Mutating an antibody Fv against the ribosomal silencing factor RsfS

The surface this antibody covers on RsfS, from Flavobacteriales, is a stretch of beta strands with exposed aromatic and aliphatic side chains, bordered by loops and helices. Every structure and binding outcome here is a computational estimate, with outcomes drawn from predicted interface scores, and none has been measured.

Target sequence: MNPITPPPTEALTQAIVEGLDSLKAHDIVSLDLRPLTHAIASTFVIASGTSRTQVEALARSVEATTTTTLNERPWGVHGLRGGEWVILDYSDVVVHIFHDESRAHYALEELWGDAPAQHHKAQENA

Starting Fv: VH: EVQLVQSGAEVKKPGASVKVSCKASGYTFTDNNMHWVRQAPGQGLEWIGGINPDSGVTKYRRKFQGRVTMTADTSTSTVYMELSSLRSEDTAVYYCTRLLFENLVFFFDYWGQGTLVTVSS VL: DVQVTQSPSSLSASVGDRVTITCRSSQSIKNPFGLRLLSWYLHKPGKAPQLLIYGTSTRASGVPDRFSGSGSGTDFTLTISSLQPEDFATYYCLQIEYTLSTFGQGTKVEIK

The two are predicted to dock like this:
Amino acid sequence: MNPITPPPTEALTQAIVEGLDSLKAHDIVSLDLRPLTHAIASTFVIASGTSRTQVEALARSVEATTTTTLNERPWGVHGLRGGEWVILDYSDVVVHIFHDESRAHYALEELWGDAPAQHHKAQENA
Amino acid sequence: EVQLVQSGAEVKKPGASVKVSCKASGYTFTDNNMHWVRQAPGQGLEWIGGINPDSGVTKYRRKFQGRVTMTADTSTSTVYMELSSLRSEDTAVYYCTRLLFENLVFFFDYWGQGTLVTVSS
Amino acid sequence: DVQVTQSPSSLSASVGDRVTITCRSSQSIKNPFGLRLLSWYLHKPGKAPQLLIYGTSTRASGVPDRFSGSGSGTDFTLTISSLQPEDFATYYCLQIEYTLSTFGQGTKVEIK
């Protein structure tokens, strides 16, 4: 067993939200999946960008922020080139960054509507 | 074209370690996780674990936790899998394979040619 | 851990036969959109595994039309509509759920 211990889920989630907010992601929501019997992660963090370029930049900002503040890097980064739906998999926390049109189409938080949700307020104009 | 080229066959004694390499070419090495799968004689395919070659973060199937170590060298575009405390049951062909996320799904699209590791007294 | 069970473990068939292989997952783990990620691989001795079907029903590039996949819930099927000489191989299903990958135990398709 290696001595390296990952940070608490709450600290990781906070760093992820900071990375998203720093590049102006909108509609940032965290979902607590622990009460759900079919979930394979403890938390989803969901956010949107207005362009494929911004979605890619948001993903890179999240990774940079978790690395800088917590020395945590994702196990998996998927969909980065497409910019439509990017997944950053930290095992216990999974980040979903959508292009706006894809988020509206897939309605991810409605699918997981039984999960307790926290909406993270951005201090930006609409 | 994508290629995954593995190191050659190995013969080891019980209790030893083996380190198998997988050199990738034809794509940006850090874009995709690399996974390892083995097949023992007369058995099916068995997933061992995977590595994010950019971050070095790994995930292993529970039965291998504590005996397997995966590493990546971005300067040579090479992933390594080291399996320690070898037993005769570890005799198998070991494959590296690339994980792809495309069209909203995950799958293994390219595979190395396989490396036979034989553990015998 | 998710368990994936294939059946049959082996079968004998002739060229031209329709072959059906099934795969059942022990858990109905799904992505955010309710889809189960299942793929099918072909494996011949001395060769690397070859992707046939991903996303339950999408044929990989270069895979002939005789291969098709379907499924719902925990049950998935690979069908070979008219078996060809090059199709005698072992077939594996694979379930990938984010960080976890689990193979079925395989189905050997033999000439008879």
């Amino acid at each position: 067993m290696n001595p390296i211990t990952p940070p608490p889920t709450e600290a990781l989630t906070q760093a992820i939200v900071e990375g998203l907010d720093s590049l102006k992601a909108h509609d940032i929501v965290s979902l607590d999946l622990r009460p759900l019997t079919h979930a394979i992660a403890s938390t989803f963090v969901i956010a949107s960008g207005t362009s494929r370029t911004q979605v890619e930049a948001l993903a890179r900002s999240v990774e940079a922020t978790t690395t800088t503040t917590l020395n945590e890097r994702p196990w998996g980064v998927h969909g980065l080139r497409g910019g439509e739906w990017v997944i950053l998999d930290y095992s216990d926390v999974v980040v979903h960054i959508f292009h706006d049109e894809s988020r509206a189409h897939y309605a991810l938080e409605e699918l997981w509507g039984d999960a307790p949700a926290q909406h993270h307020k951005a201090q930006e104009n609409a | 074209e994508v290629q995954l080229v593995q190191s050659g066959a190995e013969v080891k004694k019980p209790g030893a370690s083996v380190k198998v390499s997988c050199k990738a070419s034809g794509y940006t090495f850090t874009d995709n996780n690399m996974h390892w799968v083995r097949q023992a004689p007369g058995q099916g395919l068995e997933w061992i674990g995977g590595i994010n070659p950019d971050s070095g973060v790994t995930k292993y199937r529970r039965k291998f936790q504590g005996r397997v170590t995966m590493t990546a060298d971005t300067s040579t575009s090479t992933v390594y899998m080291e399996l320690s405390s070898l037993r005769s049951e570890d005799t198998a062909v070991y494959y590296c394979t690339r994980l792809l996320f495309e069209n909203l799904v995950f799958f293994f699209d390219y595979w190395g040619q396989g490396t036979l590791v034989t553990v015998s007294s | 851990d998710v368990q994936v069970t294939q059946s049959p473990s082996s079968l004998s068939a002739s060229v031209g036969d329709r072959v059906t292989i099934t795969c059942r997952s022990s858990q109905s783990i799904k992505n955010p959109f309710g889809l189960r990620l299942l793929s099918w691989y072909l494996h011949k001795p001395g060769k690397a595994p070859q992707l046939l079907i991903y996303g339950t029903s999408t044929r990989a590039s270069g895979v002939p039309d005789r291969f098709s996949g379907s499924g719902s819930g925990t049950d998935f099927t690979l069908t070979i509509s008219s078996l060809q000489p090059e199709d005698f191989a072992t077939y594996y299903c694979l379930q990938i759920e984010y960080t976890l990958s689990t193979f079925g135990q395989g189905t050997k398709v033999e000439i008879k």

Numbering runs sequentially along each chain. Antibody residues are marked heavy or light, and the rest belong to the target. At the start, target W75 is surrounded by heavy H35, N52, V57 and K59 and by light T99. CDR-H3 lies over target H78, W85 and I87, while CDR-L1 reaches from target I40 to Y106. Each step is compared with the working design, meaning the best one so far.

Step 1 is light K30D in CDR-L1, and it comes out about level with the start. The lysine only grazes target W112, and the aspartate finds no lasting partner. Reversing the charge probably matters little on a side chain so loosely engaged. The lysine stays.

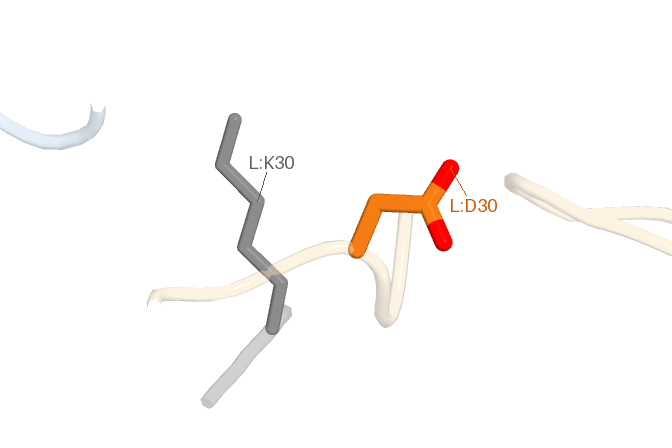
Light K30D, with the old binder laid onto the new pose, the old side chain gray and the new one orange; target residues, blue in other close-ups, are too distant to draw. Here and below, any dashes link polar atoms that lie close in one sampled model; a bond that most other predictions lack is treated as absent in the text.

Step 2 combines light I29S in CDR-L1 with light T99L in CDR-L3, and the pair is inferior by the score. Beforehand, the isoleucine rests against target I40 and the threonine against W75. The variant has no reliable modelled pose, so its contacts cannot explain the result, and neither mutation can be blamed alone. Both are dropped.

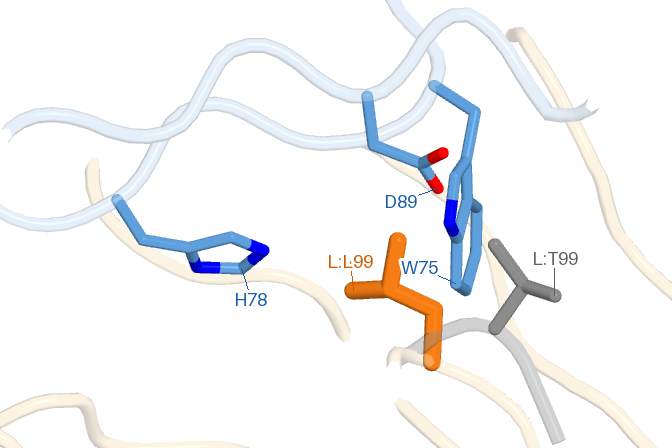
Light T99L with target W75, H78 and D89.

In step 3, heavy D54G in CDR-H2 leaves the score essentially unchanged. The aspartate forms a salt bridge with target R73 but also sits near the negatively charged E63. Glycine gives up both the attraction and the repulsion, which may roughly cancel. Elsewhere, heavy N52 loses its packing against W75, while light P32 picks up target F44. The start remains the working design.

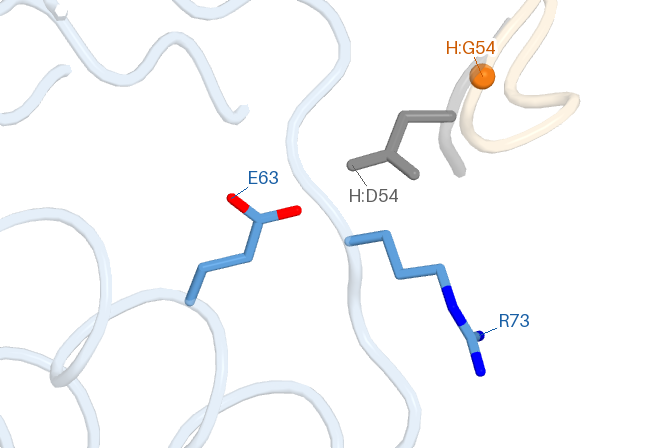
Heavy D54G with target E63 and R73.

Step 4, light Y98L in CDR-L3, is superior by the score. Tyrosine leans on I40 in a target loop, whereas leucine contacts V94 on a strand. A smaller, nonpolar side chain may settle more easily against this hydrophobic part of the sheet. The mutation joins the working design.

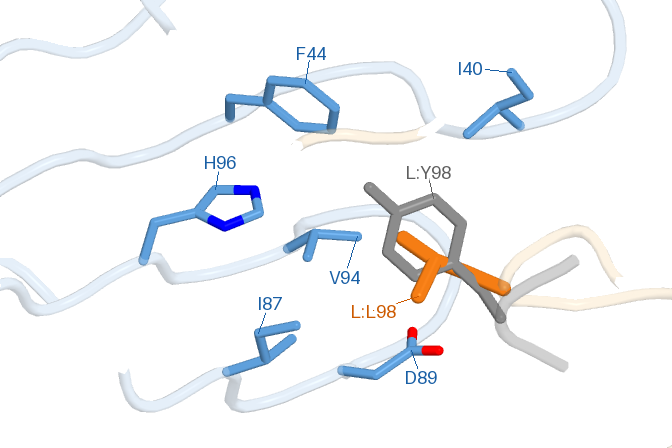
Light Y98L among target I40, F44, I87, D89, V94 and H96.

Step 5 makes heavy K59H in CDR-H2, and by the score it is inferior. Lysine packs against target W75 and S91 and hydrogen bonds to the serine. Histidine keeps the W75 contact and the hydrogen bond but loses the packing against S91. That small difference does not clearly explain the drop, though the shorter side chain may fit less well. Lysine is retained.

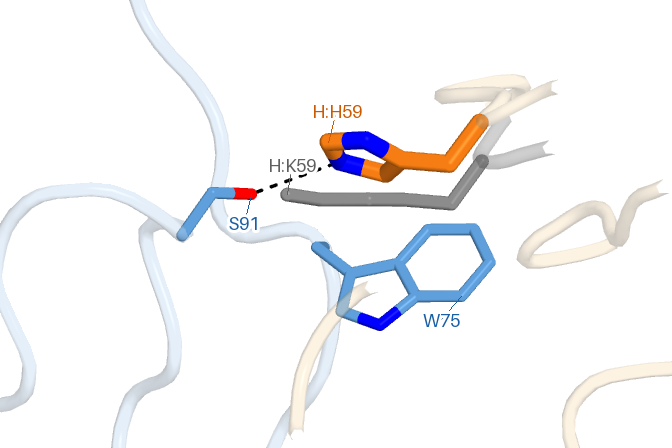
Heavy K59H beside target W75 and S91.

Heavy N33L in CDR-H1 is step 6, and it roughly ties with the working design. Asparagine hydrogen bonds to the backbone of target W75. A leucine side chain cannot do that, and lies against W75 and H78 instead. Heavy N52 and S55 also lose their hydrogen bonds to the target P74 backbone, so the added packing seems only to offset the lost polar contacts. The mutation is not kept.

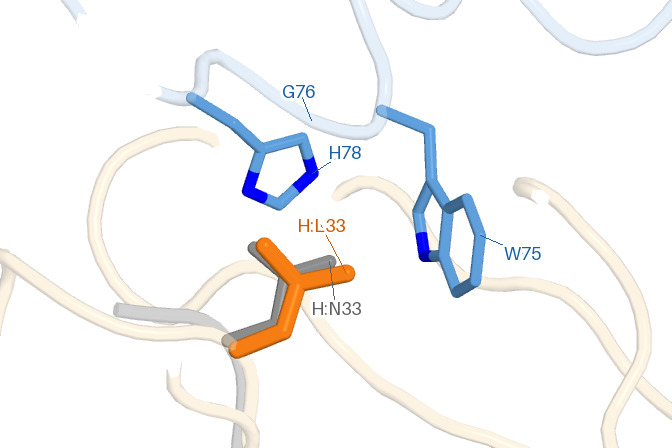
Heavy N33L with target W75, G76 and H78.

Step 7, light K30S, makes no real difference to the score. In the current model the lysine lies against target W112, and serine only brushes it. Together with the aspartate result, this suggests that the contact contributes little. The working design is unchanged.

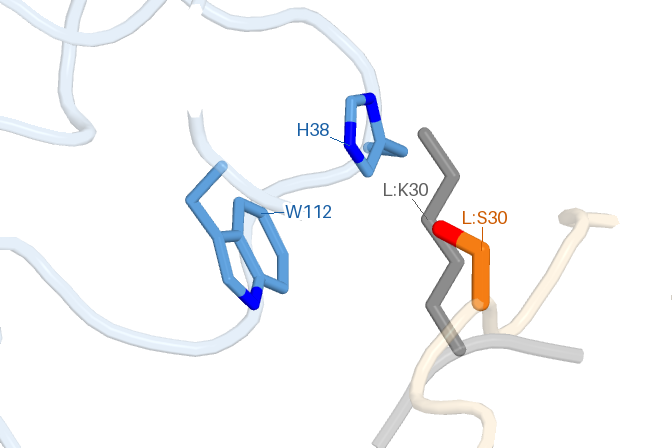
Light K30S with target H38 and W112.

Step 8 introduces heavy F101N in CDR-H3 and is inferior by the score. The phenylalanine ring spans target H78, G79 and I87, while asparagine hardly reaches H78. Nearby, heavy L104 gains target I87 but loses Y106, and light F33 loses I87. A small polar amide probably cannot replace a broad hydrophobic cover over the sheet, so phenylalanine stays.

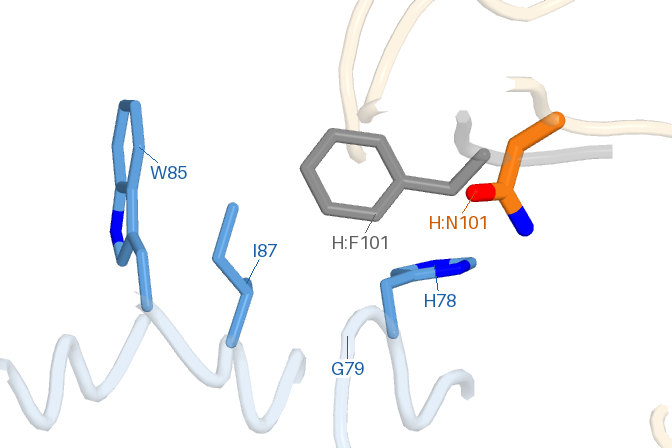
Heavy F101N with target H78, G79, W85 and I87.

Step 9 pairs heavy L104G in CDR-H3 with light F33L in CDR-L1, giving a design that is superior by the score. Both original side chains press on target W85, with heavy L104 also touching Y106 and light F33 touching I87. Afterwards the glycine only skims W85 and Y106, the new light leucine packs against both, and heavy F101 reaches W85 too. Heavy N52 loses a hydrogen bond to the W75 backbone, and light K30 leaves W112. Relief of crowding around W85 is a plausible reading, but the credit belongs to the pair. Both are carried forward.

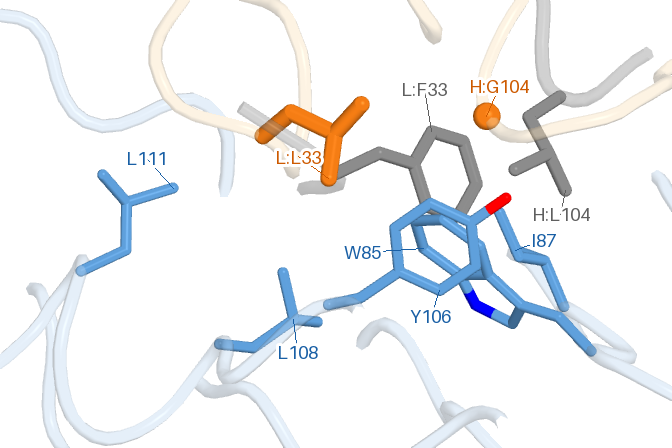
Light F33L and heavy L104G with target W85, I87, Y106, L108 and L111.

With light S28R in CDR-L1, step 10 scores about the same as the working design. Neither serine nor arginine holds a stable contact with the target, although neighbouring light K30 gains one with H38. The position appears to lie outside the interface proper, and serine remains.

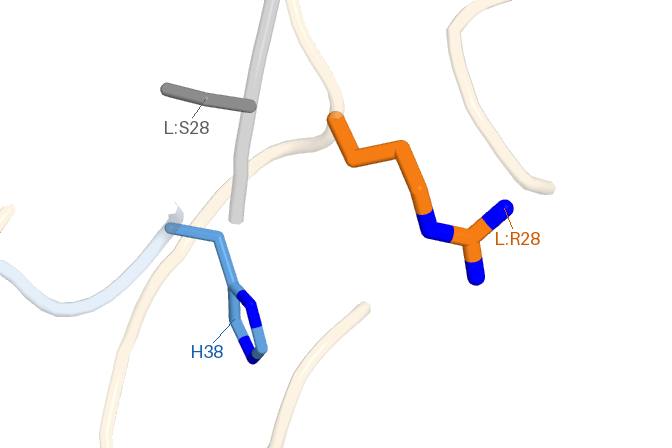
Light S28R with target H38.

Step 11 is heavy K59Y, which proves superior by the score. Tyrosine packs against target W75 as lysine does, but gives up the hydrogen bond to S91. Heavy H35 and light L98 also lose contacts with W75, and heavy V57 with P74, so the contacts alone do not account for the gain. A large aromatic ring may match the tryptophan better than flexible lysine or the smaller histidine. Tyrosine enters the working design.

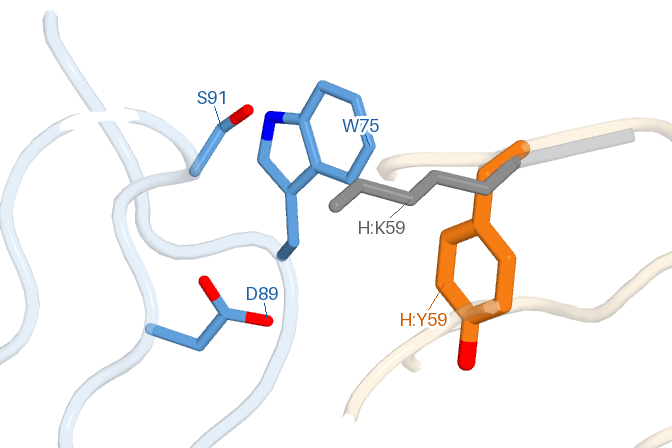
Heavy K59Y beside target W75, D89 and S91.

In step 12, heavy D31Y in CDR-H1 is on a par with the working design. Aspartate makes a salt bridge with target R81. Tyrosine instead packs against L80 and R81 and hydrogen bonds to E56 and R60, while heavy N103 gains a hydrogen bond to target Y106. The wider set of contacts may only repay the lost charge pair. Aspartate is kept.

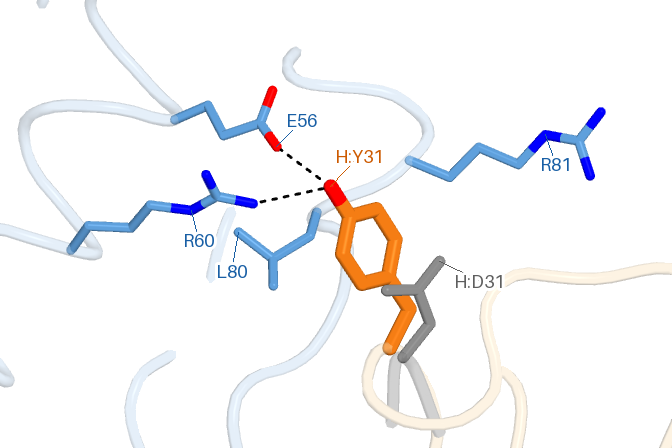
Heavy D31Y with target E56, R60, L80 and R81.

Step 13, heavy T28S in the same loop, is neutral by the score. Threonine hydrogen bonds to target R81, which serine scarcely touches, and heavy D54 regains its salt bridge with R73. Either the hydrogen bond is worth little or the two changes balance. Threonine stays.

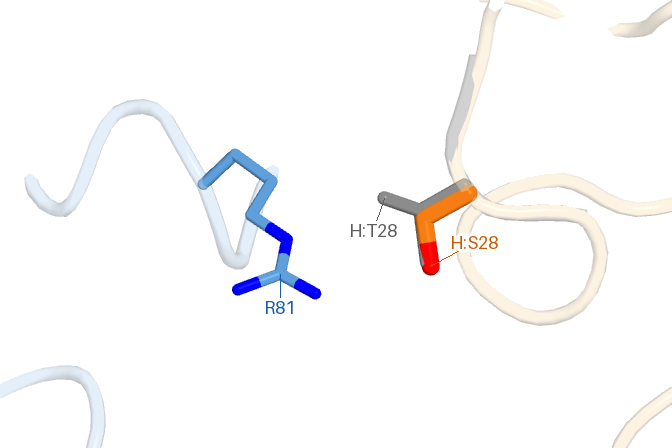
Heavy T28S next to target R81.

Step 14 is light L98N, and the result is inferior by the score. In the working design, leucine now sits against target I40 and D89. Asparagine keeps only D89, and heavy S55 loses its hydrogen bond to the P74 backbone. Since the two side chains are similar in size, the likely cost is putting a polar amide where a hydrocarbon meets I40. Leucine is retained.

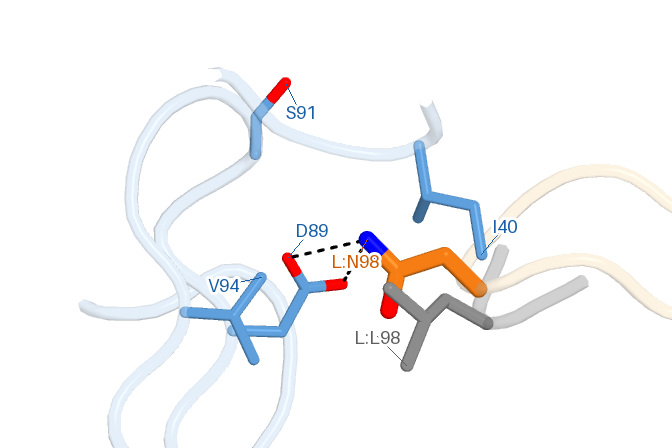
Light L98N with target I40, D89, S91 and V94.

Heavy G104H, step 15, is inferior to the working design by the score. Where glycine makes only glancing contact with target W85 and Y106, histidine packs against both and hydrogen bonds to Y106. Those additions do not explain a loss. The ring may crowd a site that light L33 already covers, or the loop may prefer the backbone freedom of glycine. Glycine stays.

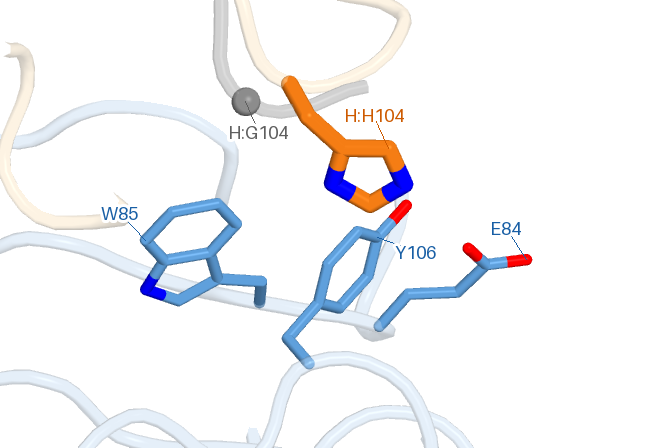
Heavy G104H with target E84, W85 and Y106.

Step 16 combines heavy Y59L with light L98I and is far inferior by the score. The heavy leucine still touches target W75, the light isoleucine keeps I40 and D89 and adds V94, and heavy H35 returns to W75. Nothing in these contacts accounts for so large a drop. Losing the aromatic ring could matter, as could isoleucine's branching close to the backbone, but the effects cannot be separated. Neither mutation is kept.

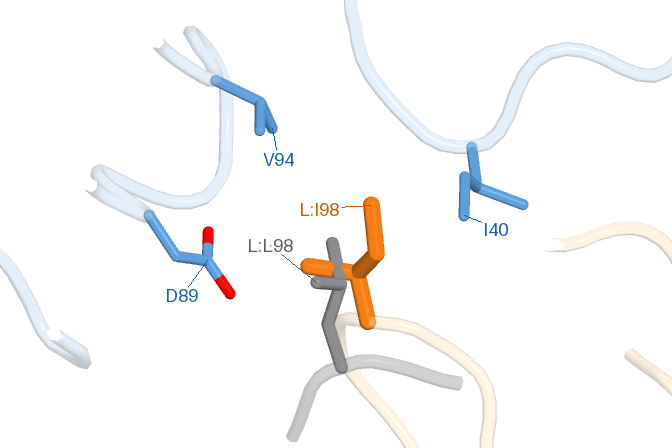
Light L98I with target I40, D89 and V94.

The best design overall is the one from step 11, carrying heavy K59Y and L104G with light F33L and Y98L. It is far superior to the start by the score, and its interface is predicted with confidence.

Final Fv: VH: EVQLVQSGAEVKKPGASVKVSCKASGYTFTDNNMHWVRQAPGQGLEWIGGINPDSGVTYYRRKFQGRVTMTADTSTSTVYMELSSLRSEDTAVYYCTRLLFENGVFFFDYWGQGTLVTVSS VL: DVQVTQSPSSLSASVGDRVTITCRSSQSIKNPLGLRLLSWYLHKPGKAPQLLIYGTSTRASGVPDRFSGSGSGTDFTLTISSLQPEDFATYYCLQIELTLSTFGQGTKVEIK

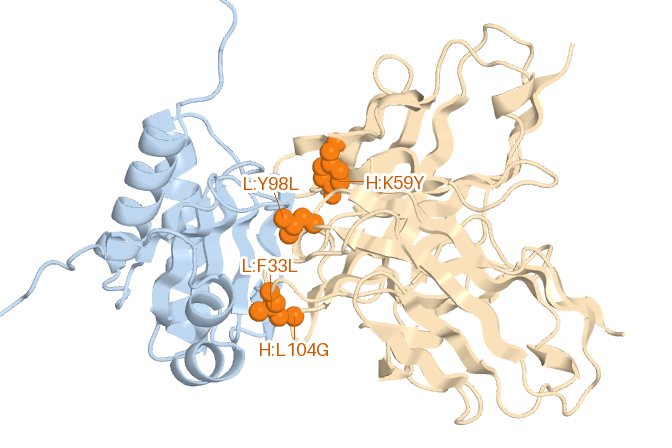
The whole final complex, with the target pale blue, the binder pale orange and the side chains that differ from the start as orange spheres.

The predictions favor a binder that covers the exposed hydrophobic residues of RsfS with side chains of suitable size. That means tyrosine at heavy 59 against target W75, phenylalanine at heavy 101 across H78, W85 and I87, and leucine at light 98 beside I40 and D89. Around target W85 and Y106, they favor leucine at light 33 together with glycine at heavy 104.

Polar contacts surround this core: heavy N33, N52 and S55 hydrogen bond to the target backbone at P74 and W75, and heavy T28 and D31 engage R81. The mutations tried at heavy 28, 31, 33 and 54 and at light 28 and 30 leave predicted binding about the same, so those positions appear to allow some choice.

The predictions argue against asparagine at heavy 101 or light 98, histidine at heavy 59 or 104, and the combinations of light I29S with light T99L and heavy Y59L with light L98I. On this surface they favor well-fitted aromatic and aliphatic packing over simply adding contacts.